# Substitutions in an antibody Fv against Lreu_0682

The target was the UPF0213 protein Lreu_0682 from *Limosilactobacillus reuteri*.

Target sequence: MASEKYYIYVLYCADNSFYCGFTNNVKRRFHTHQTYQGAKYTRVKKRHPLKLIYSEEFESKHDALSAEYYFKHQTRRQKEKFLLDHGVDLLKLRRN

Starting Fv, numbered sequentially along each chain: VH: EVTLKESGPALVKPTQTLTLTCTFSGFSFSTNSPAIGWIRQPPGKALEWLANILYDDRKYYNPSLKNRLTISKDTSKNQVVLTMTNMDPVDTATYYCARAGVRRFDVWGQGTMVTVSS VL: DIQMTQSPSSLSASVGDRVTITCLASEDVLNMLAWYQQKPGKAPKLLIYAADILQSGVPSRFSGSGSGTDYTLTISSLQPEDFATYYCQQYLEYPLTFGGGTKVEIK

Folding the sequences together gives this model.
Amino acid sequence: MASEKYYIYVLYCADNSFYCGFTNNVKRRFHTHQTYQGAKYTRVKKRHPLKLIYSEEFESKHDALSAEYYFKHQTRRQKEKFLLDHGVDLLKLRRN
Amino acid sequence: EVTLKESGPALVKPTQTLTLTCTFSGFSFSTNSPAIGWIRQPPGKALEWLANILYDDRKYYNPSLKNRLTISKDTSKNQVVLTMTNMDPVDTATYYCARAGVRRFDVWGQGTMVTVSS
Amino acid sequence: DIQMTQSPSSLSASVGDRVTITCLASEDVLNMLAWYQQKPGKAPKLLIYAADILQSGVPSRFSGSGSGTDYTLTISSLQPEDFATYYCQQYLEYPLTFGGGTKVEIK
Repeated sequence: MASEKYYIYVLYCADNSFYCGFTNNVKRRFHTHQTYQGAKYTRVKKRHPLKLIYSEEFESKHDALSAEYYFKHQTRRQKEKFLLDHGVDLLKLRRN
Repeated sequence: EVTLKESGPALVKPTQTLTLTCTFSGFSFSTNSPAIGWIRQPPGKALEWLANILYDDRKYYNPSLKNRLTISKDTSKNQVVLTMTNMDPVDTATYYCARAGVRRFDVWGQGTMVTVSS
Repeated sequence: DIQMTQSPSSLSASVGDRVTITCLASEDVLNMLAWYQQKPGKAPKLLIYAADILQSGVPSRFSGSGSGTDYTLTISSLQPEDFATYYCQQYLEYPLTFGGGTKVEIK
């Protein structure tokens, strides 16, 4: 029996905001966001285009949900440091 | 400053087990620390991913090398160890360790050449 | 598993030329795509991640583009130090997979 996988993911929005979510299928969930059928936050036209900048795979649903909660409840500076520590430099994104 | 260096034997006989050590500095594993992976490259050929180990001991292996690979870490020594069993001449390659941020490799070691020959 | 196909396998160009290298994924990689440069006898060096973001210290003549399954690395004005082999790599999911490489030779 194949183990189920769980993911958190972070989207970078065109207005320089982040969206963090939880899913068992990153490709399907990202396409749902791209087509304005995802969360209310990402249905706002000025937030598009969306860019998937981070994802993390977990075997435990509880661990994935905990990681999502932790990311969402950080300050903007803490989120930026987390992303930089994982190789995502937002200064490079803004300059493009 | 993040650095990584591979060490291990330059020559291995067929059927033997290869053990490679990656010694790193400039970071330690933590909740926000990166992963370390192993990548190999046969002479004149493309890069091939072998394995990753994460700070929380999650491990991922190339399925094409099924049951031949074991990756482990010793955080007190800033080391990651890759073991590859049943070596064959086709496994002759340069072996790299590298830091992975989000499953991509932003700092690489210099590599170590391993020749598998009688 | 996601296969990555690079083209061309090799090319020759003159200093100052615009060089384009293509990477095709067997399925959508959601821009989770990196480019590496490898000079003879050296370890690879990360150039671009997230399909189009330059790694720190990489000259601005390098750029990446693409989406879905089709990705491109461009060198806007080829320099002598750009003689190297270039690899793409998807990092959307395990197993991590590289393209076969594109060798760039300077005429």

All structures and binding outcomes described here were predicted by computation rather than measured.

## 1. VH p.Arg58His with VL p.Asp28Asn and p.Gln55Asp

This variant was strongly disfavored by the calculation, so the starting Fv remained the working design. VH Arg58 in CDR-H2 had formed a salt bridge with target Glu56, hydrogen-bonded to the Glu57 backbone and rested against Phe58. VL Asp28 in CDR-L1 had hydrogen-bonded to target Lys27 and His31, while VL Gln55 in CDR-L2 only grazed target Lys92. The variant could not be placed reliably, leaving the responsible substitution unclear.

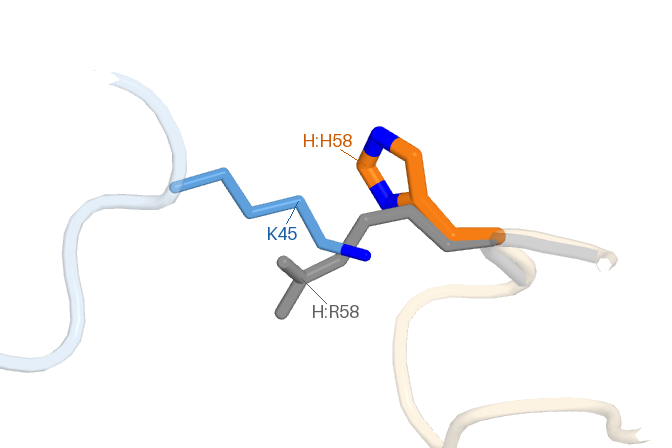
VH p.Arg58His and target Lys45, with the old binder overlaid on the new pose (old side chain gray, new orange, target residues blue). Only one of the repeated predictions is pictured each time, with dashes for its possible hydrogen bonds; a bond that most other predictions lack is treated as absent in the text.

## 2. VH p.Ser33Lys, p.Tyr60Phe and p.Gly101Ala

The predicted effect was positive, and all three substitutions entered the working design. In CDR-H2, Phe60 packed against target Glu57, which tyrosine had only brushed, so removing the hydroxyl may have let the ring settle closer. Positions 33 in CDR-H1 and 101 in CDR-H3 stayed at the margin of target His86, with Ala101 also skimming Gly87. Elsewhere, the VL Leu54 backbone gained a hydrogen bond to target Lys92, and VL Tyr49 lost its packing against target Val88. No single substitution could be credited.

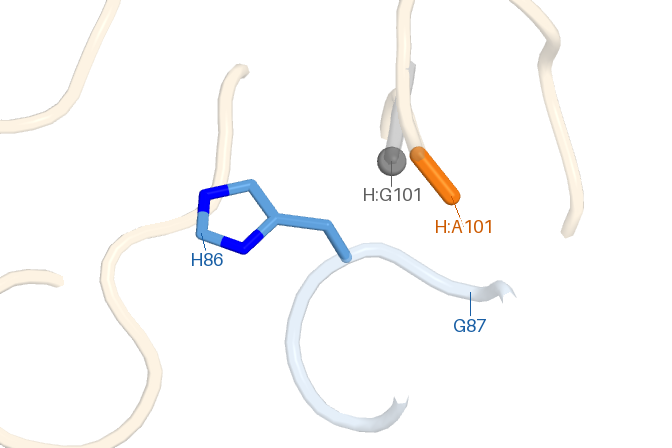
VH p.Gly101Ala beside target His86 and Gly87.

## 3. VH p.Arg58Lys, p.Phe60Arg and p.Arg103Leu

This much poorer predicted binder was set aside. In CDR-H2, Lys58 retained most of the arginine's contacts, and Arg60 formed salt bridges with target Glu57 and Glu59. In CDR-H3, however, Arg103 had hydrogen-bonded to the backbone and side chain of target Ser55, whereas leucine, whose side chain cannot donate such bonds, found no lasting contact. VL Met32 also lost its packing against target Ile53 and Tyr54. These losses along the target strand plausibly outweighed the added charge pairs.

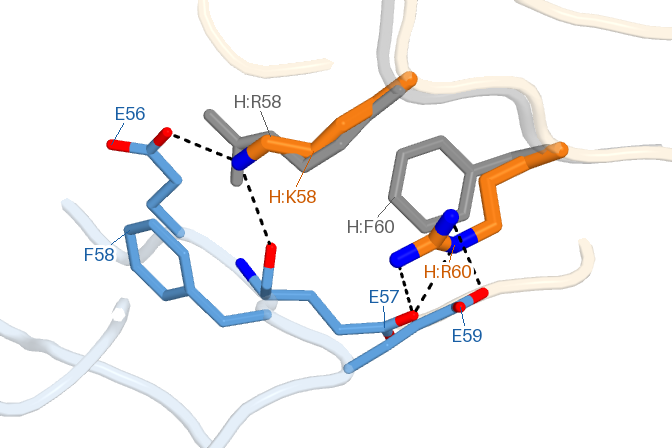
VH p.Arg58Lys and p.Phe60Arg with target Glu56, Glu57, Phe58 and Glu59.

## 4. VL p.Asn31Glu and p.Met32Gln

The calculation slightly favored this CDR-L1 pair, which was carried forward. VL Asn31 had lacked a consistent partner, but Glu31 formed a salt bridge with target Lys51. VL Gln32 gave up methionine's packing against target Ile53 and Tyr54, stayed against Leu52 and hydrogen-bonded to its backbone, a natural role for an amide beside a strand. VL Ala50 and Ile53 also gained contacts with target Lys51. Trading some packing for polar contacts may explain why the gain was small.

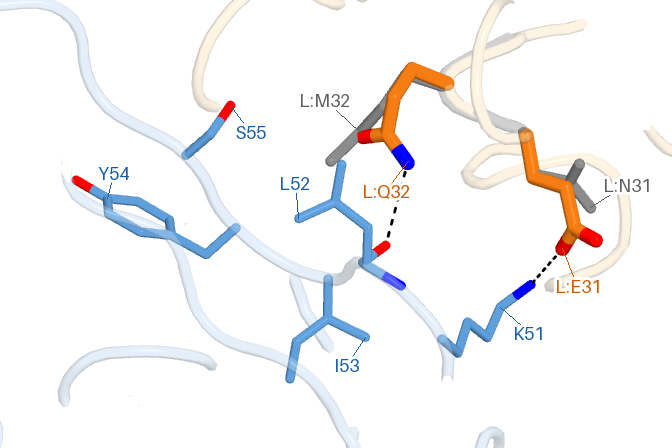
VL p.Met32Gln and p.Asn31Glu along target Lys51 to Ser55.

## 5. VH p.Ala101Gly and p.Val102Ile

These CDR-H3 substitutions were predicted to be deleterious and were dropped. VH Val102 had lain against target Tyr54 and His86, whereas the larger isoleucine met Tyr54 and Glu56. VH Gly101 remained peripheral. New hydrogen bonds appeared elsewhere, but VL Tyr49, Ile53 and Leu54 lost contacts with target Gly87, Leu93 and Lys92, respectively, suggesting that the change had shifted the wider interface.

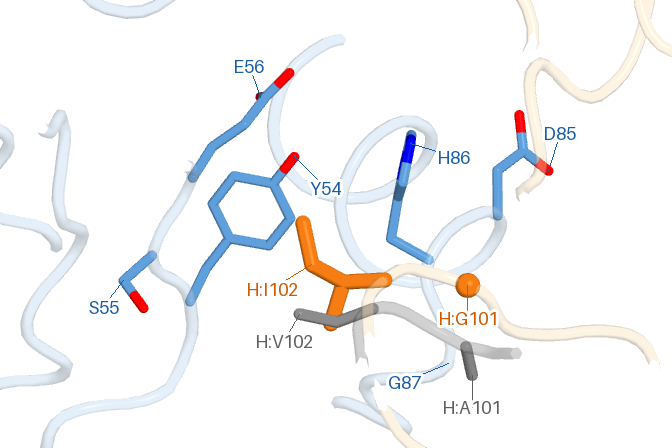
VH p.Val102Ile and p.Ala101Gly with target Tyr54 to Glu56 and Asp85 to Gly87.

## 6. VH p.Tyr55His with VL p.Glu27Gln and p.Gln55Asp

The predicted effect was about neutral, and the working design stood. In CDR-L1, Gln27 replaced the salt bridge to target Lys27 with a hydrogen bond, so an uncharged polar partner may have sufficed. VH position 55 in CDR-H2 lost only a glancing contact with target Glu56, while the VL Asp55 backbone hydrogen-bonded to target Lys92. Tolerance of VL Asp55 here cast suspicion on the other substitutions in variant 1.

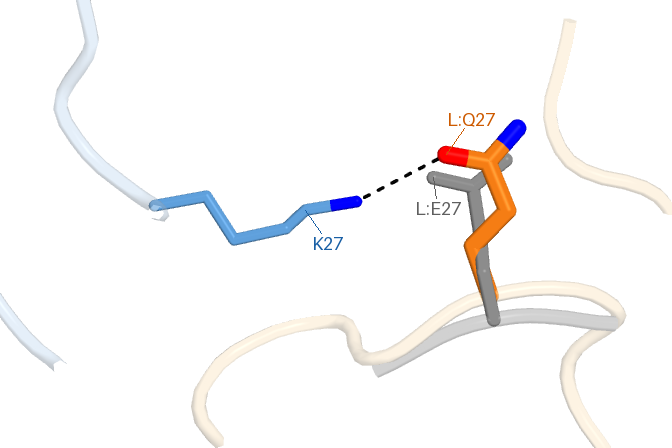
VL p.Glu27Gln beside target Lys27.

## 7. VH p.Arg103Leu and p.Arg104His with VL p.Leu30Val

Heavily disfavored by the calculation, this variant was not kept. In CDR-H3, Arg103 had engaged target Ser55, and Arg104 had hydrogen-bonded to the backbone of target His86 and Gly87. Leu30 in CDR-L1 had nestled among target Val26, Lys27, Phe30 and Leu52, a largely nonpolar patch where helix meets strand. Each replacement was shorter and may have fallen short of its partners, but no dependable complex emerged to show this.

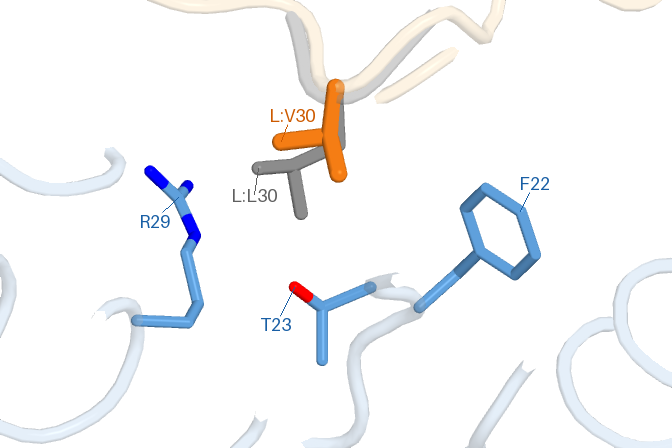
VL p.Leu30Val with target Phe22, Thr23 and Arg29, the old binder overlaid on the new pose.

## 8. VL p.Gln32Trp and p.Leu92Asp

The predicted effect was strongly negative, and neither substitution was retained. VL Gln32 had hydrogen-bonded to the target Leu52 backbone, and Leu92 in CDR-L3 had leaned on target Lys27. Tryptophan may have crowded the strand, while aspartate, despite its complementary charge, would be a poor packing partner for lysine's hydrocarbon stem. Both ideas remained tentative because the new binding geometry was uncertain.

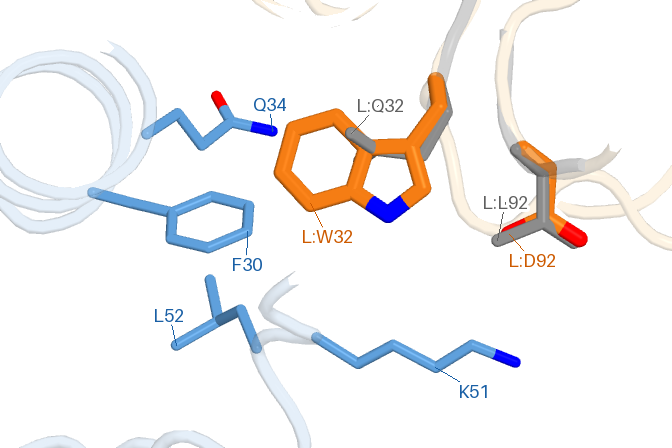
VL p.Gln32Trp and p.Leu92Asp with target Phe30, Gln34, Lys51 and Leu52, the old binder overlaid on the new pose.

## 9. VH p.Arg104Ser with VL p.Tyr49Phe and p.Asp52Tyr

This combination gave a far poorer predicted binder and was discarded. VH Arg104 and the VL framework residue Tyr49 had between them hydrogen-bonded to the target backbone at His86, Gly87 and Asp89. Asp52 in CDR-L2 had formed a salt bridge with target Lys51. Each substitution removed a charge or hydroxyl suited to those contacts, a plausible cause, although the modelled complex was too uncertain to interpret.

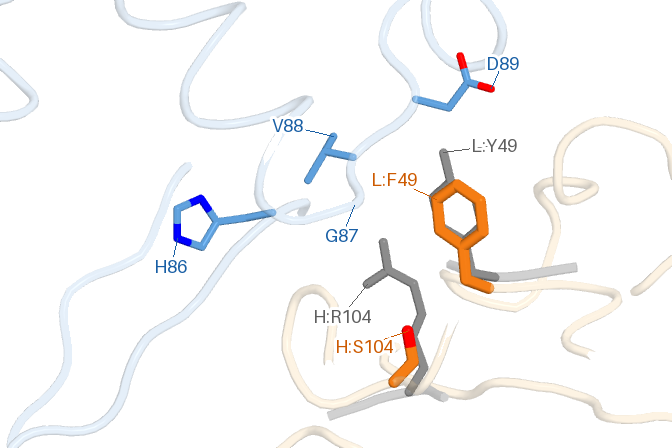
VL p.Tyr49Phe and VH p.Arg104Ser with target His86 to Asp89.

## 10. VH p.Asn32Ser and p.Arg104Ala with VL p.Leu92Asp

The calculation strongly disfavored these substitutions, leaving the working design unchanged. Asn32 in CDR-H1 had no regular target partner, so the likelier costs were the bonds from VH Arg104 to the target backbone and the packing of VL Leu92 against target Lys27. The variant had no convincing placement, and these effects could not be separated.

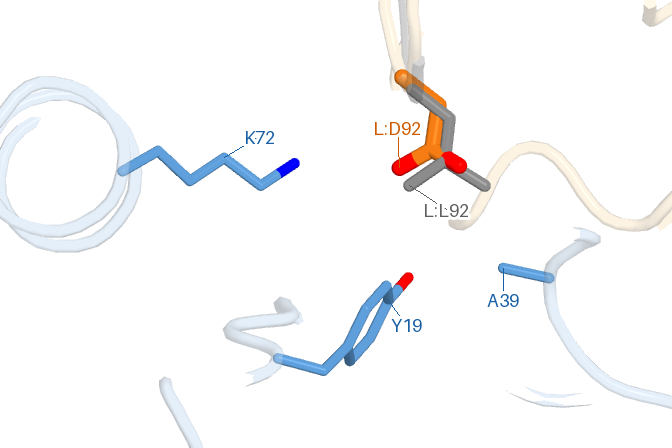
VL p.Leu92Asp with target Tyr19, Ala39 and Lys72, the old binder overlaid on the new pose.

## 11. VH p.Pro34Leu with VL p.Leu30Ala

This pair was predicted to be highly deleterious and was not adopted. Alanine removed most of the VL side chain that had covered target Val26, Lys27, Phe30 and Leu52. Lost hydrophobic packing was the simplest inference, though no reliable complex supported it. VH Pro34 had made no persistent target contact, but its ring might have helped shape CDR-H1.

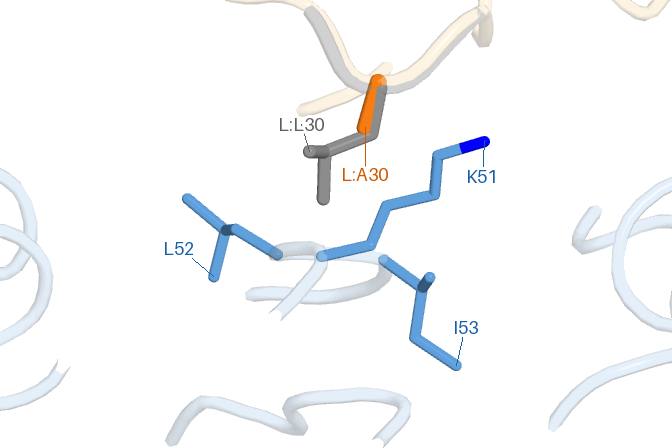
VL p.Leu30Ala with target Lys51 to Ile53, the old binder overlaid on the new pose.

## 12. VH p.Arg58Lys and p.Arg104His

A large negative effect was predicted, so both arginines stayed. They had held the target strand at Glu56 to Phe58 and the backbone at His86 and Gly87, respectively. The new contacts could not be assigned with confidence. Because VH Lys58 had preserved most contacts in variant 3, the shorter, mostly uncharged VH His104 seemed the likelier cause, although that earlier variant had also fared badly.

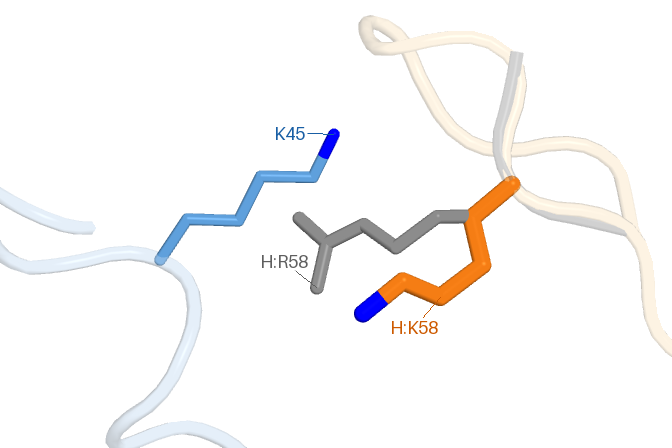
VH p.Arg58Lys with target Lys45, the old binder overlaid on the new pose.

## 13. VH p.Tyr55Trp and p.Ala101Gly

This variant was predicted to be roughly neutral and did not replace the working design. VH Trp55 lost tyrosine's faint contact with target Glu56, and VH Gly101 only skimmed target Tyr54 and His86. As in variant 5, the VH Lys33 backbone gained a hydrogen bond to target His86, while VL Tyr49 and Leu54 lost theirs to target Gly87 and Lys92. Tolerance of these changes suggested that VH Ile102 had been the main liability in that variant.

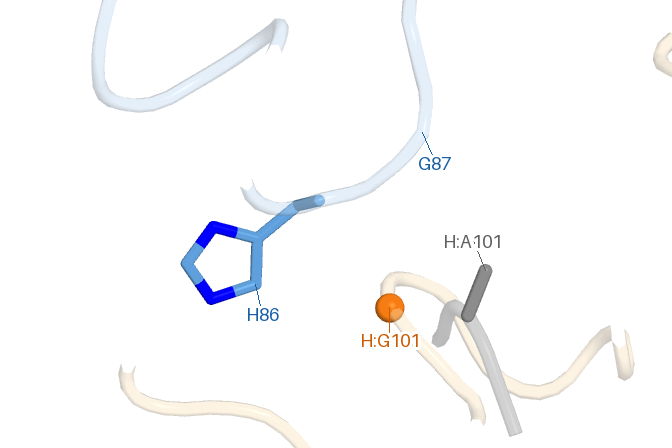
VH p.Ala101Gly beside target His86 and Gly87.

## 14. VH p.Ala101Asn with VL p.Leu30Met

The result was a much poorer predicted binder, which was dropped. Methionine is hydrophobic, but its flexible, unbranched chain may not have reproduced the fit of VL Leu30 between the target helix and Leu52. Alternatively, VH Asn101 may have been too large where alanine had just reached target His86 and Gly87. No trustworthy structure distinguished these possibilities.

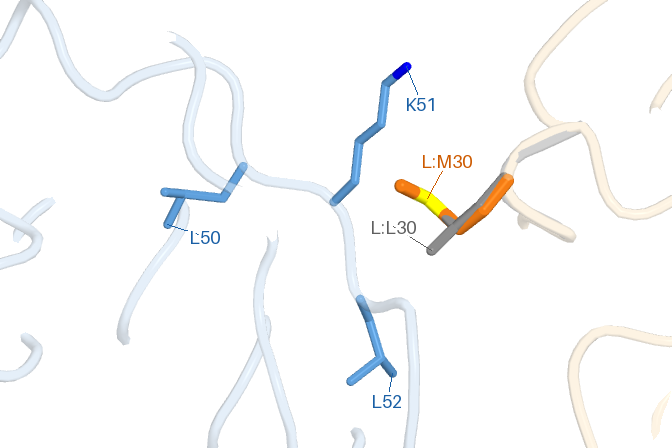
VL p.Leu30Met with target Leu50 to Leu52, the old binder overlaid on the new pose.

## 15. VH p.Arg103Leu with VL p.Leu30Ala

These substitutions were sharply disfavored by the calculation and were not retained. They removed the VH side chain that hydrogen-bonded to target Ser55 and the VL side chain that filled the patch around target Phe30. The variant's placement was unresolved. Each substitution had already appeared in a strongly disfavored variant, but neither was tested alone.

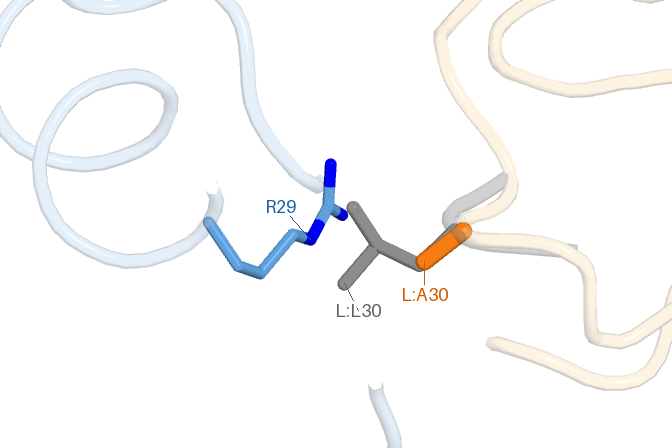
VL p.Leu30Ala with target Arg29, the old binder overlaid on the new pose.

## 16. VL p.Ile53Trp and p.Tyr94His

This pair was predicted to be beneficial and joined the working design. In CDR-L2, isoleucine had rested against target Lys51, Lys92 and Leu93, whereas tryptophan covered target Lys51, Ile53 and Leu93, its broad ring spanning strand and helix. In CDR-L3, His94 hydrogen-bonded to target Glu57, which tyrosine had scarcely reached. Either change could have supplied the gain, which came despite VL Tyr49 losing its bond to the target Gly87 backbone.

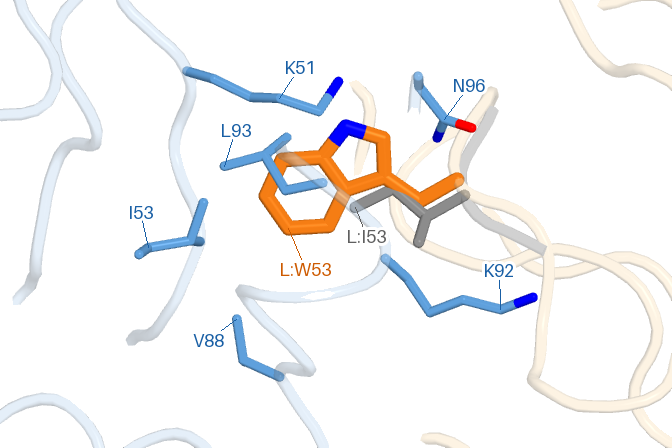
VL p.Ile53Trp among target Lys51, Ile53, Val88, Lys92, Leu93 and Asn96.

## The final design and what the predictions favored

Variant 16 was the best overall and a far better predicted binder than the starting Fv. It carried VH p.Ser33Lys, p.Tyr60Phe and p.Gly101Ala with VL p.Asn31Glu, p.Met32Gln, p.Ile53Trp and p.Tyr94His, and its interface was modelled with confidence.

Final sequence: VH: EVTLKESGPALVKPTQTLTLTCTFSGFSFSTNKPAIGWIRQPPGKALEWLANILYDDRKFYNPSLKNRLTISKDTSKNQVVLTMTNMDPVDTATYYCARAAVRRFDVWGQGTMVTVSS VL: DIQMTQSPSSLSASVGDRVTITCLASEDVLEQLAWYQQKPGKAPKLLIYAADWLQSGVPSRFSGSGSGTDYTLTISSLQPEDFATYYCQQYLEHPLTFGGGTKVEIK

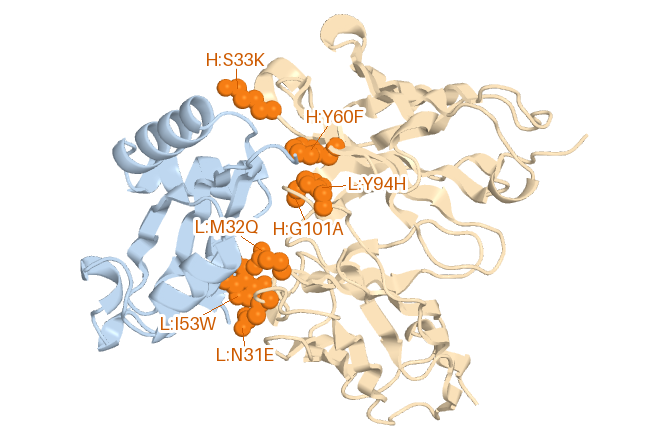
The final complex, with the target pale blue, the binder pale orange and side chains that differ from the start as orange spheres.

The predictions favored a binder that followed the target strand from Lys51 to Phe58 and gripped the neighboring helices and loop. On VH, they favored long hydrogen-bond donors: Arg58 at target Glu56 and Glu57, Arg103 at Ser55 and Arg104 at Gly87. A compact VH Val102 against target Tyr54 and an aromatic VH Phe60 against target Glu57 supplied packing.

On VL, the preferred nonpolar residues were Leu30 in the patch around target Phe30, Leu92 against target Lys27 and Trp53 between target Ile53 and Leu93. Acidic VL Glu31 and Asp52 complemented target Lys51, while VL Gln32, Tyr49 and His94 offered hydrogen bonds to target Leu52, Asp89 and Glu57, respectively. VH position 55 and VL positions 27 and 55 appeared more tolerant.

The calculations argued against replacing the three VH arginines or VL Leu30, even conservatively. They also disfavored variants that enlarged VH Val102, put aspartate at VL position 92, removed the VL Tyr49 hydroxyl or placed bulky aromatics at VL positions 32 or 52. Since every variant combined substitutions, these preferences remained inferences, best supported where the same position recurred.